# Nanobody substitutions at the surface of a NIPSNAP family protein

The target is a NIPSNAP family protein from Pseudonocardia. Its site combines strands, neighboring helices and a short loop, and the starting nanobody meets it with all three complementarity-determining regions (CDRs).

Target sequence: MLFELREYTVVPGRLPALIARFNDHTLGLFDKHGFDVAFMSHTEFGENSLGEVVYAVRRESYQQMQDGWSKFLADPEWQRVKADSERDGPLNGAVRRRLLNTAPFDAGREA

Starting nanobody sequence: QVQLVESGGGLVQAGGSLRLSCAASGFAFMIDTSAWFRRAPGKEREFVAAILIFSGRTYYADSVKGRFTISRDHAKNTVSLQMNSLRPEDTAVYYCAASFIENLRPYLERNYDYWGQGTRVTVSA

The two are predicted to dock like this:
């Protein structure tokens, strides 16, 4: 099973605004575009706990992931939301991405 | 791996225009930042322009702002640099660079994991 893990470093002071954009707009747009969000979180304790959003999307393939993002980024509603929310500067600094595969562990999971 | 191949370099007179392209292959779907750097004869490699894929933000060195435009074709995994009003000091080897991280400091050479071999641009007086 494939997961796309995304880790957003938040611009200092912008965490509430980034969370609000996810809650008010981004999660609905993910649903519109068929994204299977496994979880949505922020880092409460530990490394980067001062400002980090972490979420995972279940992916059927790397091609399905690429096609999904292309459609999402081209959506005029997303473009408007992003422009409006970032009129005073970006909400996040870096976005790191990991593509995770559970297949190496599937044989032992149901023992 | 990602392979980057630049094209579009050549000889042009001052005041002219060129369009550079960078084609990405392999794991190109992992690229989140694309950039152009250049190295003039006898100088250190310097930042020219960058584009952040998810945010759509663009960045330019002061020396090229208003004359150069970076853009990306999402369908073809290509990045272009439109260079207008070229000057003799724009003469350099131009390198395409890519990173798997979207970063607000795209001018830093060390943030890029993959580099093309470069394409030469010569601007005659």

All structures and binding outcomes here are computed, and none is measured. Each trial modifies the template, the best design so far, and is compared with it. Numbering is sequential along each chain and follows no antibody scheme. Residues belong to the nanobody unless assigned to the target.

## Contacts across the three CDRs

Trial 1 puts valine in place of Met30, serine in place of Phe100, valine in place of Ile101 and histidine in place of Leu104. The original residues respectively meet target Leu99, Val95 (faintly), Arg96, and Pro90 with Gly93. The variant is predicted to bind worse. It has no reliable modelled pose, and no single substitution can be blamed.

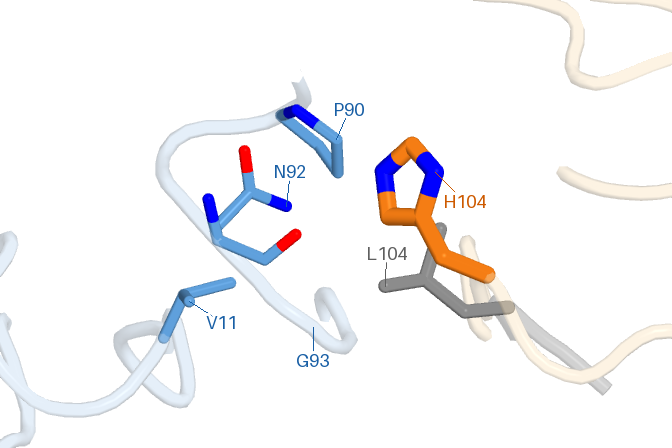
Histidine in place of Leu104 near target Pro90, Asn92 and Gly93, with the old side chain gray, the new one orange and target residues blue. These views use one predicted model apiece and draw its polar contacts as dashes; some don't hold up in repeat predictions, and the text doesn't count them.

Trial 2 tests lysine in place of Leu52, a CDR2 residue without persistent target contact. The substitution is predicted to destabilize the complex. The pose is uncertain and contacts offer no explanation, though a charge here might disturb the loop itself.

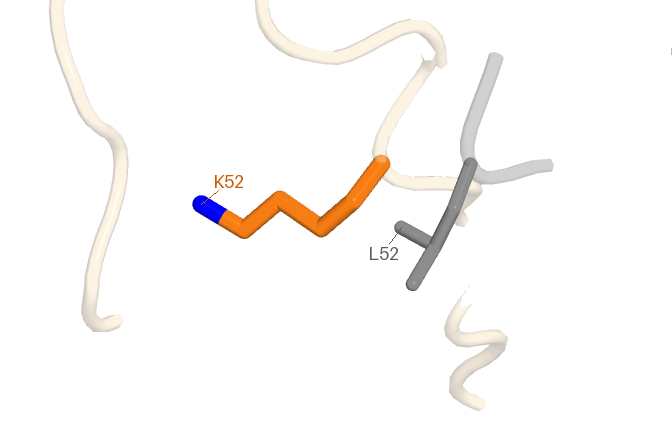
Lysine in place of Leu52, with no target residue near enough to draw.

Trial 3 combines tyrosine in place of Asp32, which forms a salt bridge with target Arg97, and serine in place of Asn103, which grazes target Gly93. This design is predicted to bind worse. No dependable pose emerges, so crowding by the tyrosine ring is only a possibility.

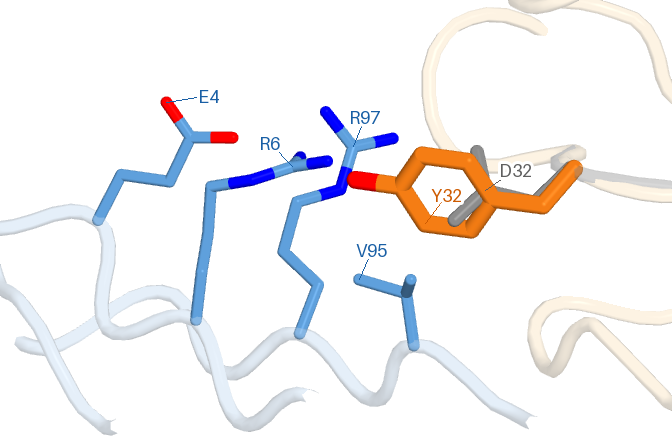
Tyrosine in place of Asp32, overlaid on the template's pose near target Arg6, Val95 and Arg97.

Trial 4 has leucine in place of Met30, which rests on target Leu99, and proline in place of Ile53, which brushes target Leu73. The pair is predicted to destabilize the complex. Proline may distort CDR2, but the geometry is unresolved and leucine could also be responsible.

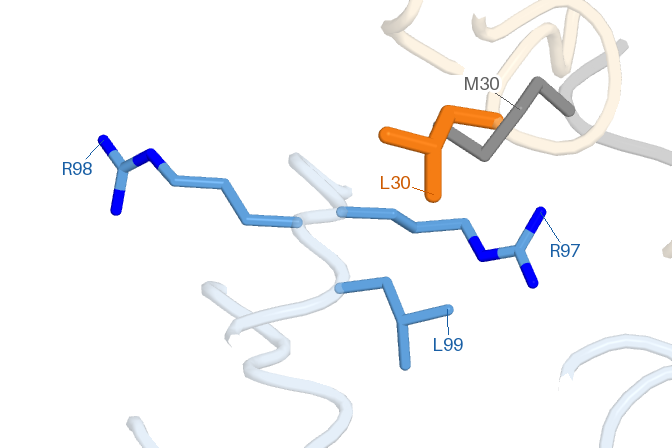
Leucine in place of Met30, beside target Arg97, Arg98 and Leu99.

Trial 5 introduces methionine in place of Phe29, asparagine in place of Ser55, leucine in place of Phe100 and aspartate in place of Leu104. Phe29 lies against target Tyr62, Met65 and Gln66, and the Ser55 backbone hydrogen-bonds to target Lys82. Phe100 skims target Val95, while Leu104 covers target Pro90 and Gly93. The resulting nanobody is predicted to bind worse. It cannot be placed reliably, although lost nonpolar packing is a plausible cause.

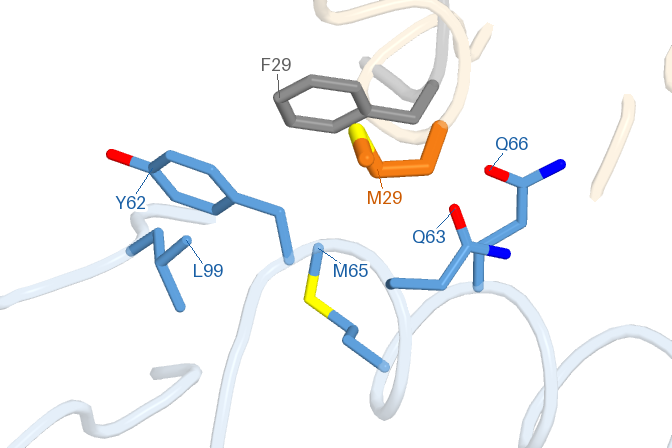
Methionine in place of Phe29, among target Tyr62, Met65, Gln66 and Leu99.

Trial 6 sets tyrosine in place of Phe29, against the same target helix, and leucine in place of Glu102, whose backbone pairs with that of target Val95. Together they are predicted to destabilize the complex. The new contacts are uncertain; burying a hydroxyl or removing the glutamate could each be costly.

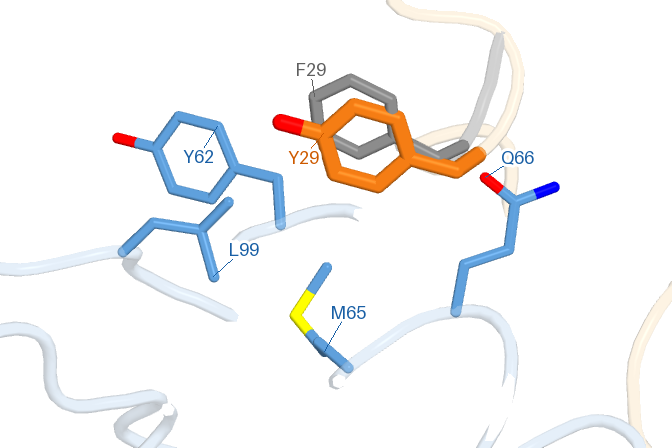
Tyrosine in place of Phe29, overlaid on the template's pose near target Tyr62, Met65 and Gln66.

## Along the target strand around Arg97

Trial 7 puts serine in place of Asp32, the CDR1 salt-bridge partner of target Arg97. The variant is predicted to bind far better and becomes the template. Ser32 only grazes that arginine, but Met30 now packs against it. Framework His74 gains packing and a backbone hydrogen bond with target Gln66, which Phe29 releases. A small, neutral, polar residue may let the interface settle while avoiding the cost of stripping water from a carboxylate.

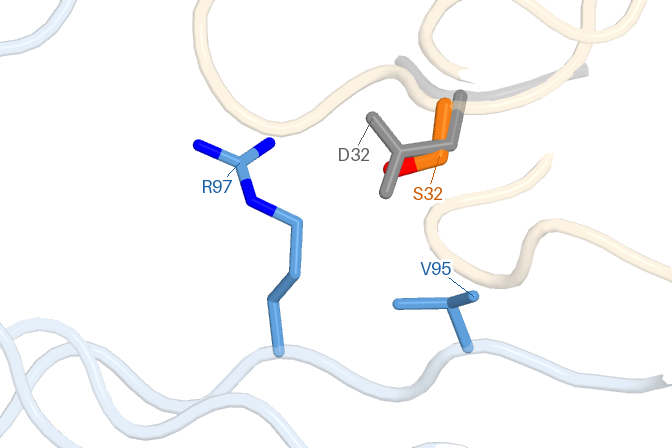
Serine in place of Asp32, beside target Val95 and Arg97.

Trial 8 tests glutamate in place of Met30, which now lies against target Arg97 and Leu99. This is predicted to destabilize the complex greatly, and no trustworthy pose results. Despite the nearby positive charge, the position probably needs nonpolar contact with the leucine and the arginine's hydrocarbon stem.

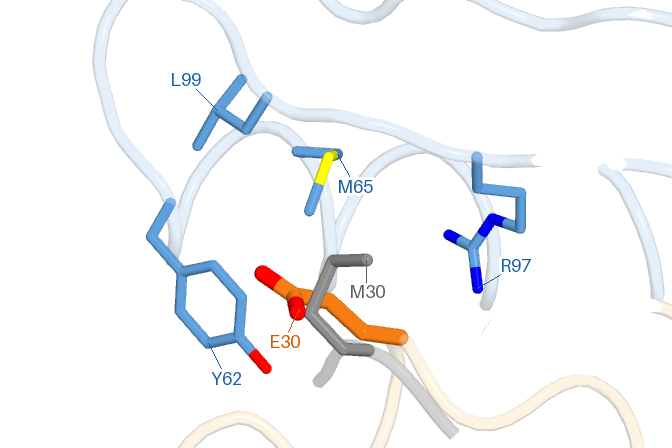
Glutamate in place of Met30, near target Tyr62, Met65, Arg97 and Leu99.

Trial 9 pairs leucine in place of Arg57, which contacts target Pro90, with glutamine in place of Ile101, which contacts target Arg96. Predicted binding is essentially unchanged, and the template stays. Leu57 covers target Pro90 and Gly93, and Gln101 hydrogen-bonds to the target Arg97 backbone. Losses may offset these gains, as Met30 leaves target Arg97 and Leu104 leaves target Pro90.

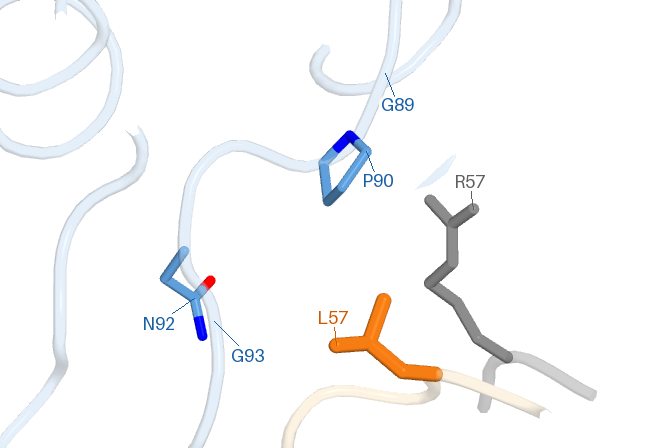
Leucine in place of Arg57, beside target Pro90, Asn92 and Gly93.

Trial 10 uses threonine in place of Met30, the residue spanning target Arg97 and Leu99. The nanobody is predicted to bind worse. Thr30 scarcely reaches the arginine and misses the leucine, suggesting that it is too short for this surface.

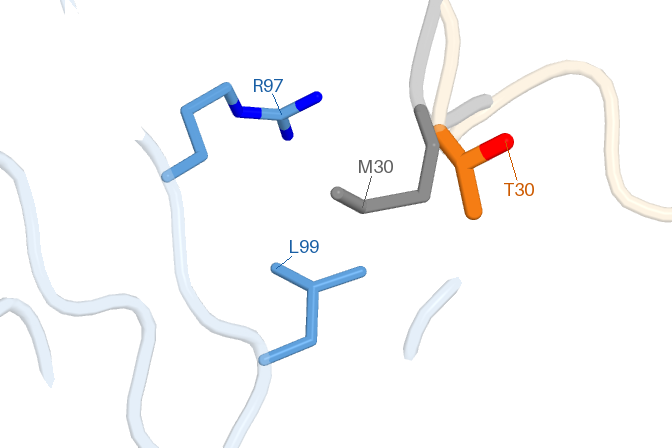
Threonine in place of Met30, with target Arg97 and Leu99.

Trial 11 introduces aspartate in place of Glu102, which packs against target Val95 and pairs with its backbone. The substitution is predicted to destabilize the complex severely. Asp102 touches target Ala94 and Val95 and bonds to the latter's backbone, but main-chain pairing disappears, and framework His74 and Asn77 lose target Gln66. The shorter side chain may pull the nanobody out of position.

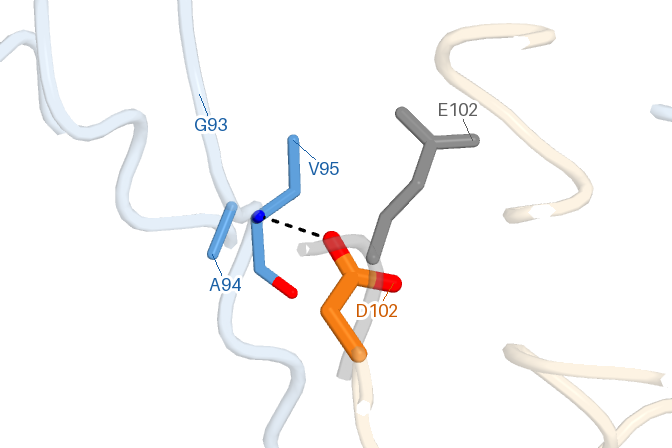
Aspartate in place of Glu102, alongside target Gly93, Ala94 and Val95.

## CDR2 at the target helices and CDR3 at the strand

Trial 12 combines glycine in place of Ser32, tyrosine in place of Phe54, glycine in place of Arg57 and isoleucine in place of Leu104. Ser32 brushes target Arg97, and Phe54 sits among target Trp69, Leu73 and Arg97. Arg57 and Leu104 both meet target Pro90, with Leu104 also on target Gly93. The combination is predicted to bind far worse. Without a credible pose, added loop flexibility and a buried hydroxyl remain conjectures.

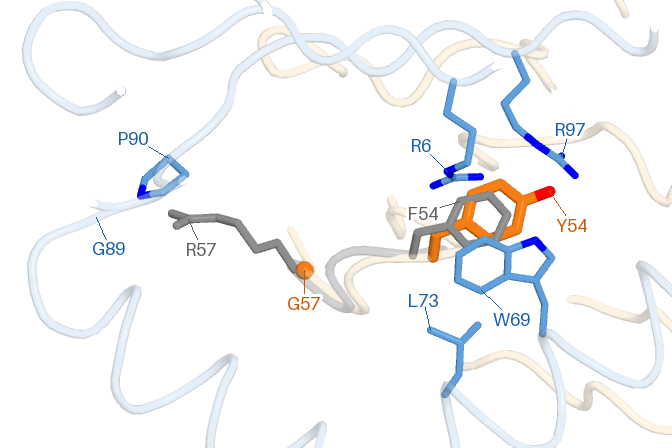
Tyrosine in place of Phe54 and glycine in place of Arg57, overlaid on the template's pose near target Trp69, Leu73, Pro90 and Arg97.

Trial 13 puts tryptophan in place of Phe54, in that same pocket, and aspartate in place of Ser55, which lightly touches target Lys82. These substitutions are predicted to destabilize the complex substantially. Trp54 keeps the pocket contacts and Asp55 forms a salt bridge with the lysine, yet Met30 loses target Arg97 and His74 loses target Gln66. Either the larger ring or the new charge may shift the nanobody.

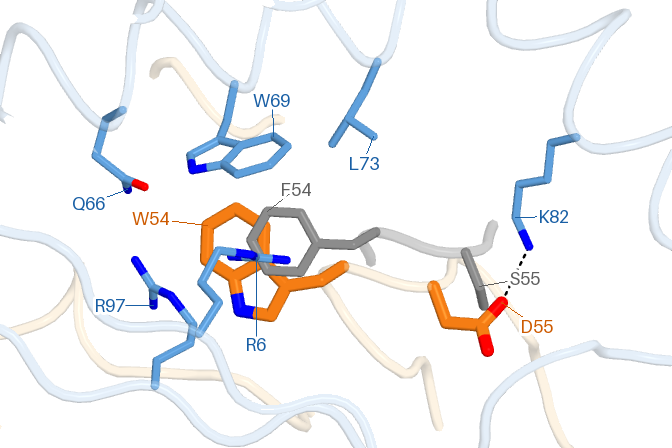
Tryptophan in place of Phe54 and aspartate in place of Ser55, with target Trp69, Leu73, Lys82 and Arg97.

Trial 14 has serine in place of Thr33, threonine in place of Leu52, glutamine in place of Ile101 and serine in place of Asn103. Thr33 and Leu52 lack lasting target contacts, Ile101 rests on target Arg96, and Asn103 skims target Ala94. This design is predicted to bind better, and all four substitutions enter the template.

Gln101 retains the packing and adds a hydrogen bond to the target Arg97 backbone, while the other new residues make no stable target contact. Ser32 and the Met30 backbone also gain hydrogen bonds to that arginine. This network may explain the gain, but glutamine cannot take sole credit, particularly as it also appears in the neutral trial 9.

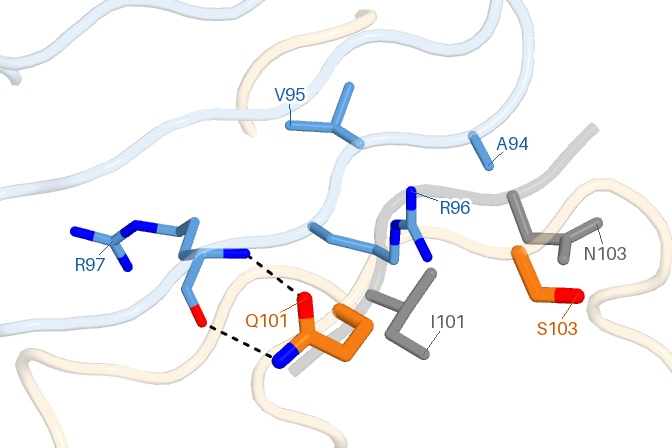
Glutamine in place of Ile101 and serine in place of Asn103, along target Ala94 to Arg97.

Trial 15 tests tyrosine in place of both Ile53, which grazes target Leu73, and Glu102, which packs and pairs with target Val95. The variant is predicted to bind much worse. Its placement is unresolved, though either ring could be too bulky for its position.

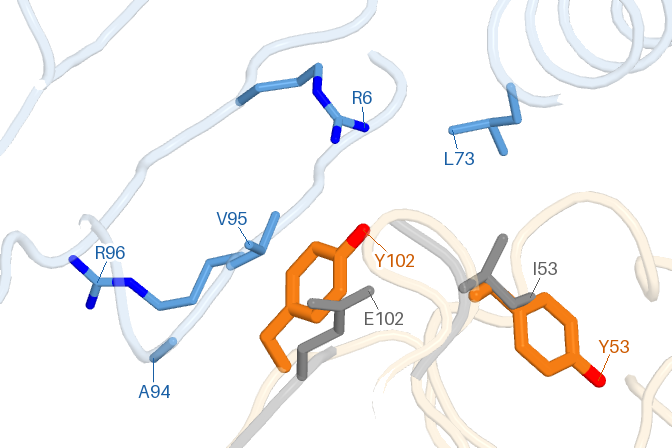
Tyrosine in place of Ile53 and Glu102, overlaid on the template's pose near target Leu73, Ala94 and Val95.

Trial 16 sets arginine in place of Gln101 and methionine in place of Glu102, neighbors that hold target Val95 through Arg97. The pair is predicted to destabilize the complex sharply. No reliable pose is available, but adding a positive charge and removing a negative one near the target's arginines may cause repulsion.

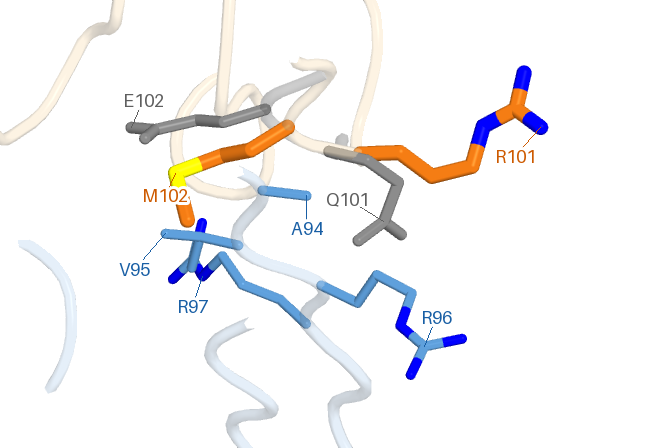
Arginine in place of Gln101 and methionine in place of Glu102, overlaid on the template's pose along target Ala94 to Arg97.

## CDR2 between target Trp69 and the Pro90 loop

Trial 17 uses leucine in place of Phe54, whose ring now contacts target Arg6, Trp69, Leu73 and Arg97. With this substitution the nanobody is predicted to bind worse. Leu54 touches only target Val95 and Arg97, suggesting that it cannot bridge strand and helix as the ring does.

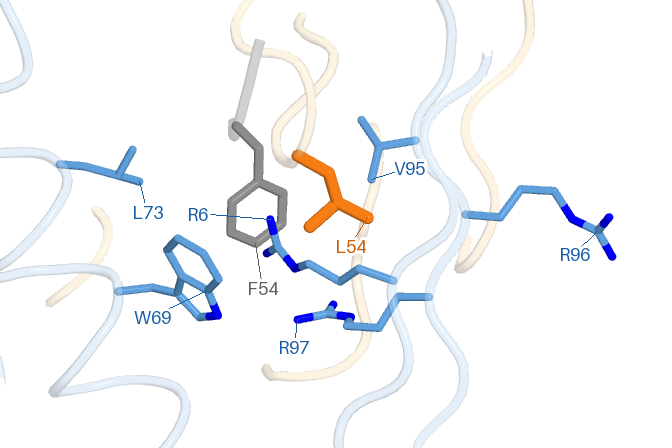
Leucine in place of Phe54, with target Arg6, Trp69, Leu73, Val95 and Arg97.

Trial 18 combines leucine in place of Arg57 and isoleucine in place of Thr58. Arg57 rests on target Pro90 and hydrogen-bonds to the target Asn92 backbone, whereas Thr58 has no consistent target partner. The two are predicted to stabilize the complex and are kept.

Leu57 covers target Pro90 and Gly93, while Ile58 still lacks a steady contact. Phe29 gains target Leu99 and Phe54 gains target Val95, although Met30 releases target Arg97. Leucine may suit this nonpolar stretch of loop, but given trial 9, the benefit could depend on Ile58 or on the changed template.

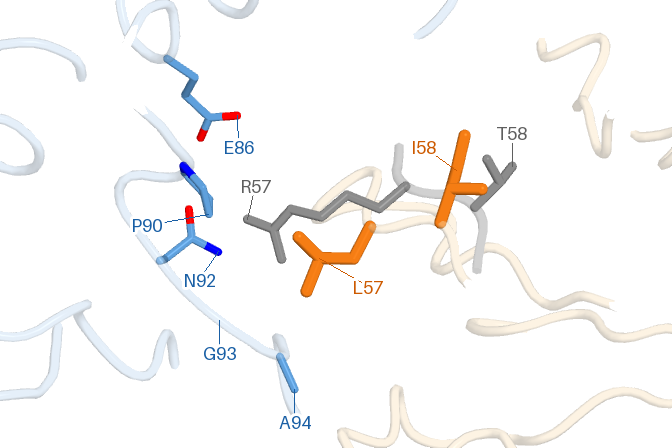
Leucine in place of Arg57 and isoleucine in place of Thr58, near target Glu86, Pro90, Asn92 and Gly93.

## The assembled interface

The design from trial 18 is the best overall and is predicted to bind far better than the start, with a confidently modelled interface. It carries Ser32, Ser33, Thr52, Leu57, Ile58, Gln101 and Ser103.

Final nanobody sequence: QVQLVESGGGLVQAGGSLRLSCAASGFAFMISSSAWFRRAPGKEREFVAAITIFSGLIYYADSVKGRFTISRDHAKNTVSLQMNSLRPEDTAVYYCAASFQESLRPYLERNYDYWGQGTRVTVSA

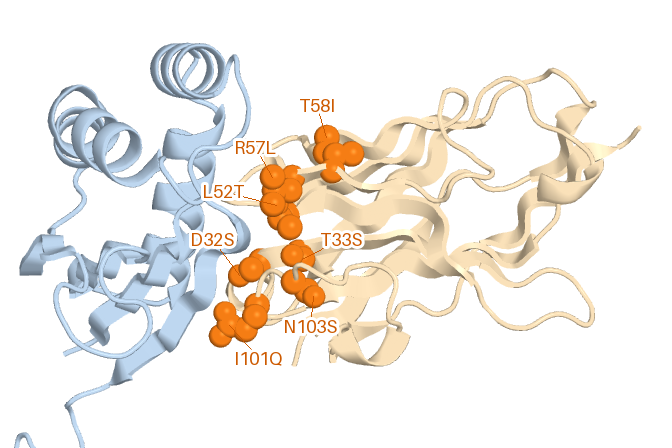
The whole final complex, with the target pale blue, the nanobody pale orange and side chains that differ from the start as orange spheres.

The predictions favor a binder with two phenylalanine anchors: Phe29 against target Tyr62, Met65, Gln66 and Leu99, and Phe54 among target Arg6, Trp69, Leu73, Val95 and Arg97. Only the latter is tested alone. Along the strand, they favor a small, neutral, polar residue at position 32 and the full length of glutamate at 102. Methionine is preferred to threonine or glutamate at 30, although it is not among the final contacts.

Supporting contacts come from Gln101, which bonds to the target backbone, Leu57 on the target loop, and framework His74 and Asn77 at target Ser70. The glutamine and leucine are favored only as parts of combinations.

The substitutions to avoid are a negative charge at 30 or 32, lysine at 52, leucine at 54 and aspartate at 102. Larger rings at 54 also fare poorly, though only tested alongside other changes. Overall, the predictions favor well-fitted nonpolar packing and hydrogen bonds to the strand backbone over salt bridges to this target's basic residues.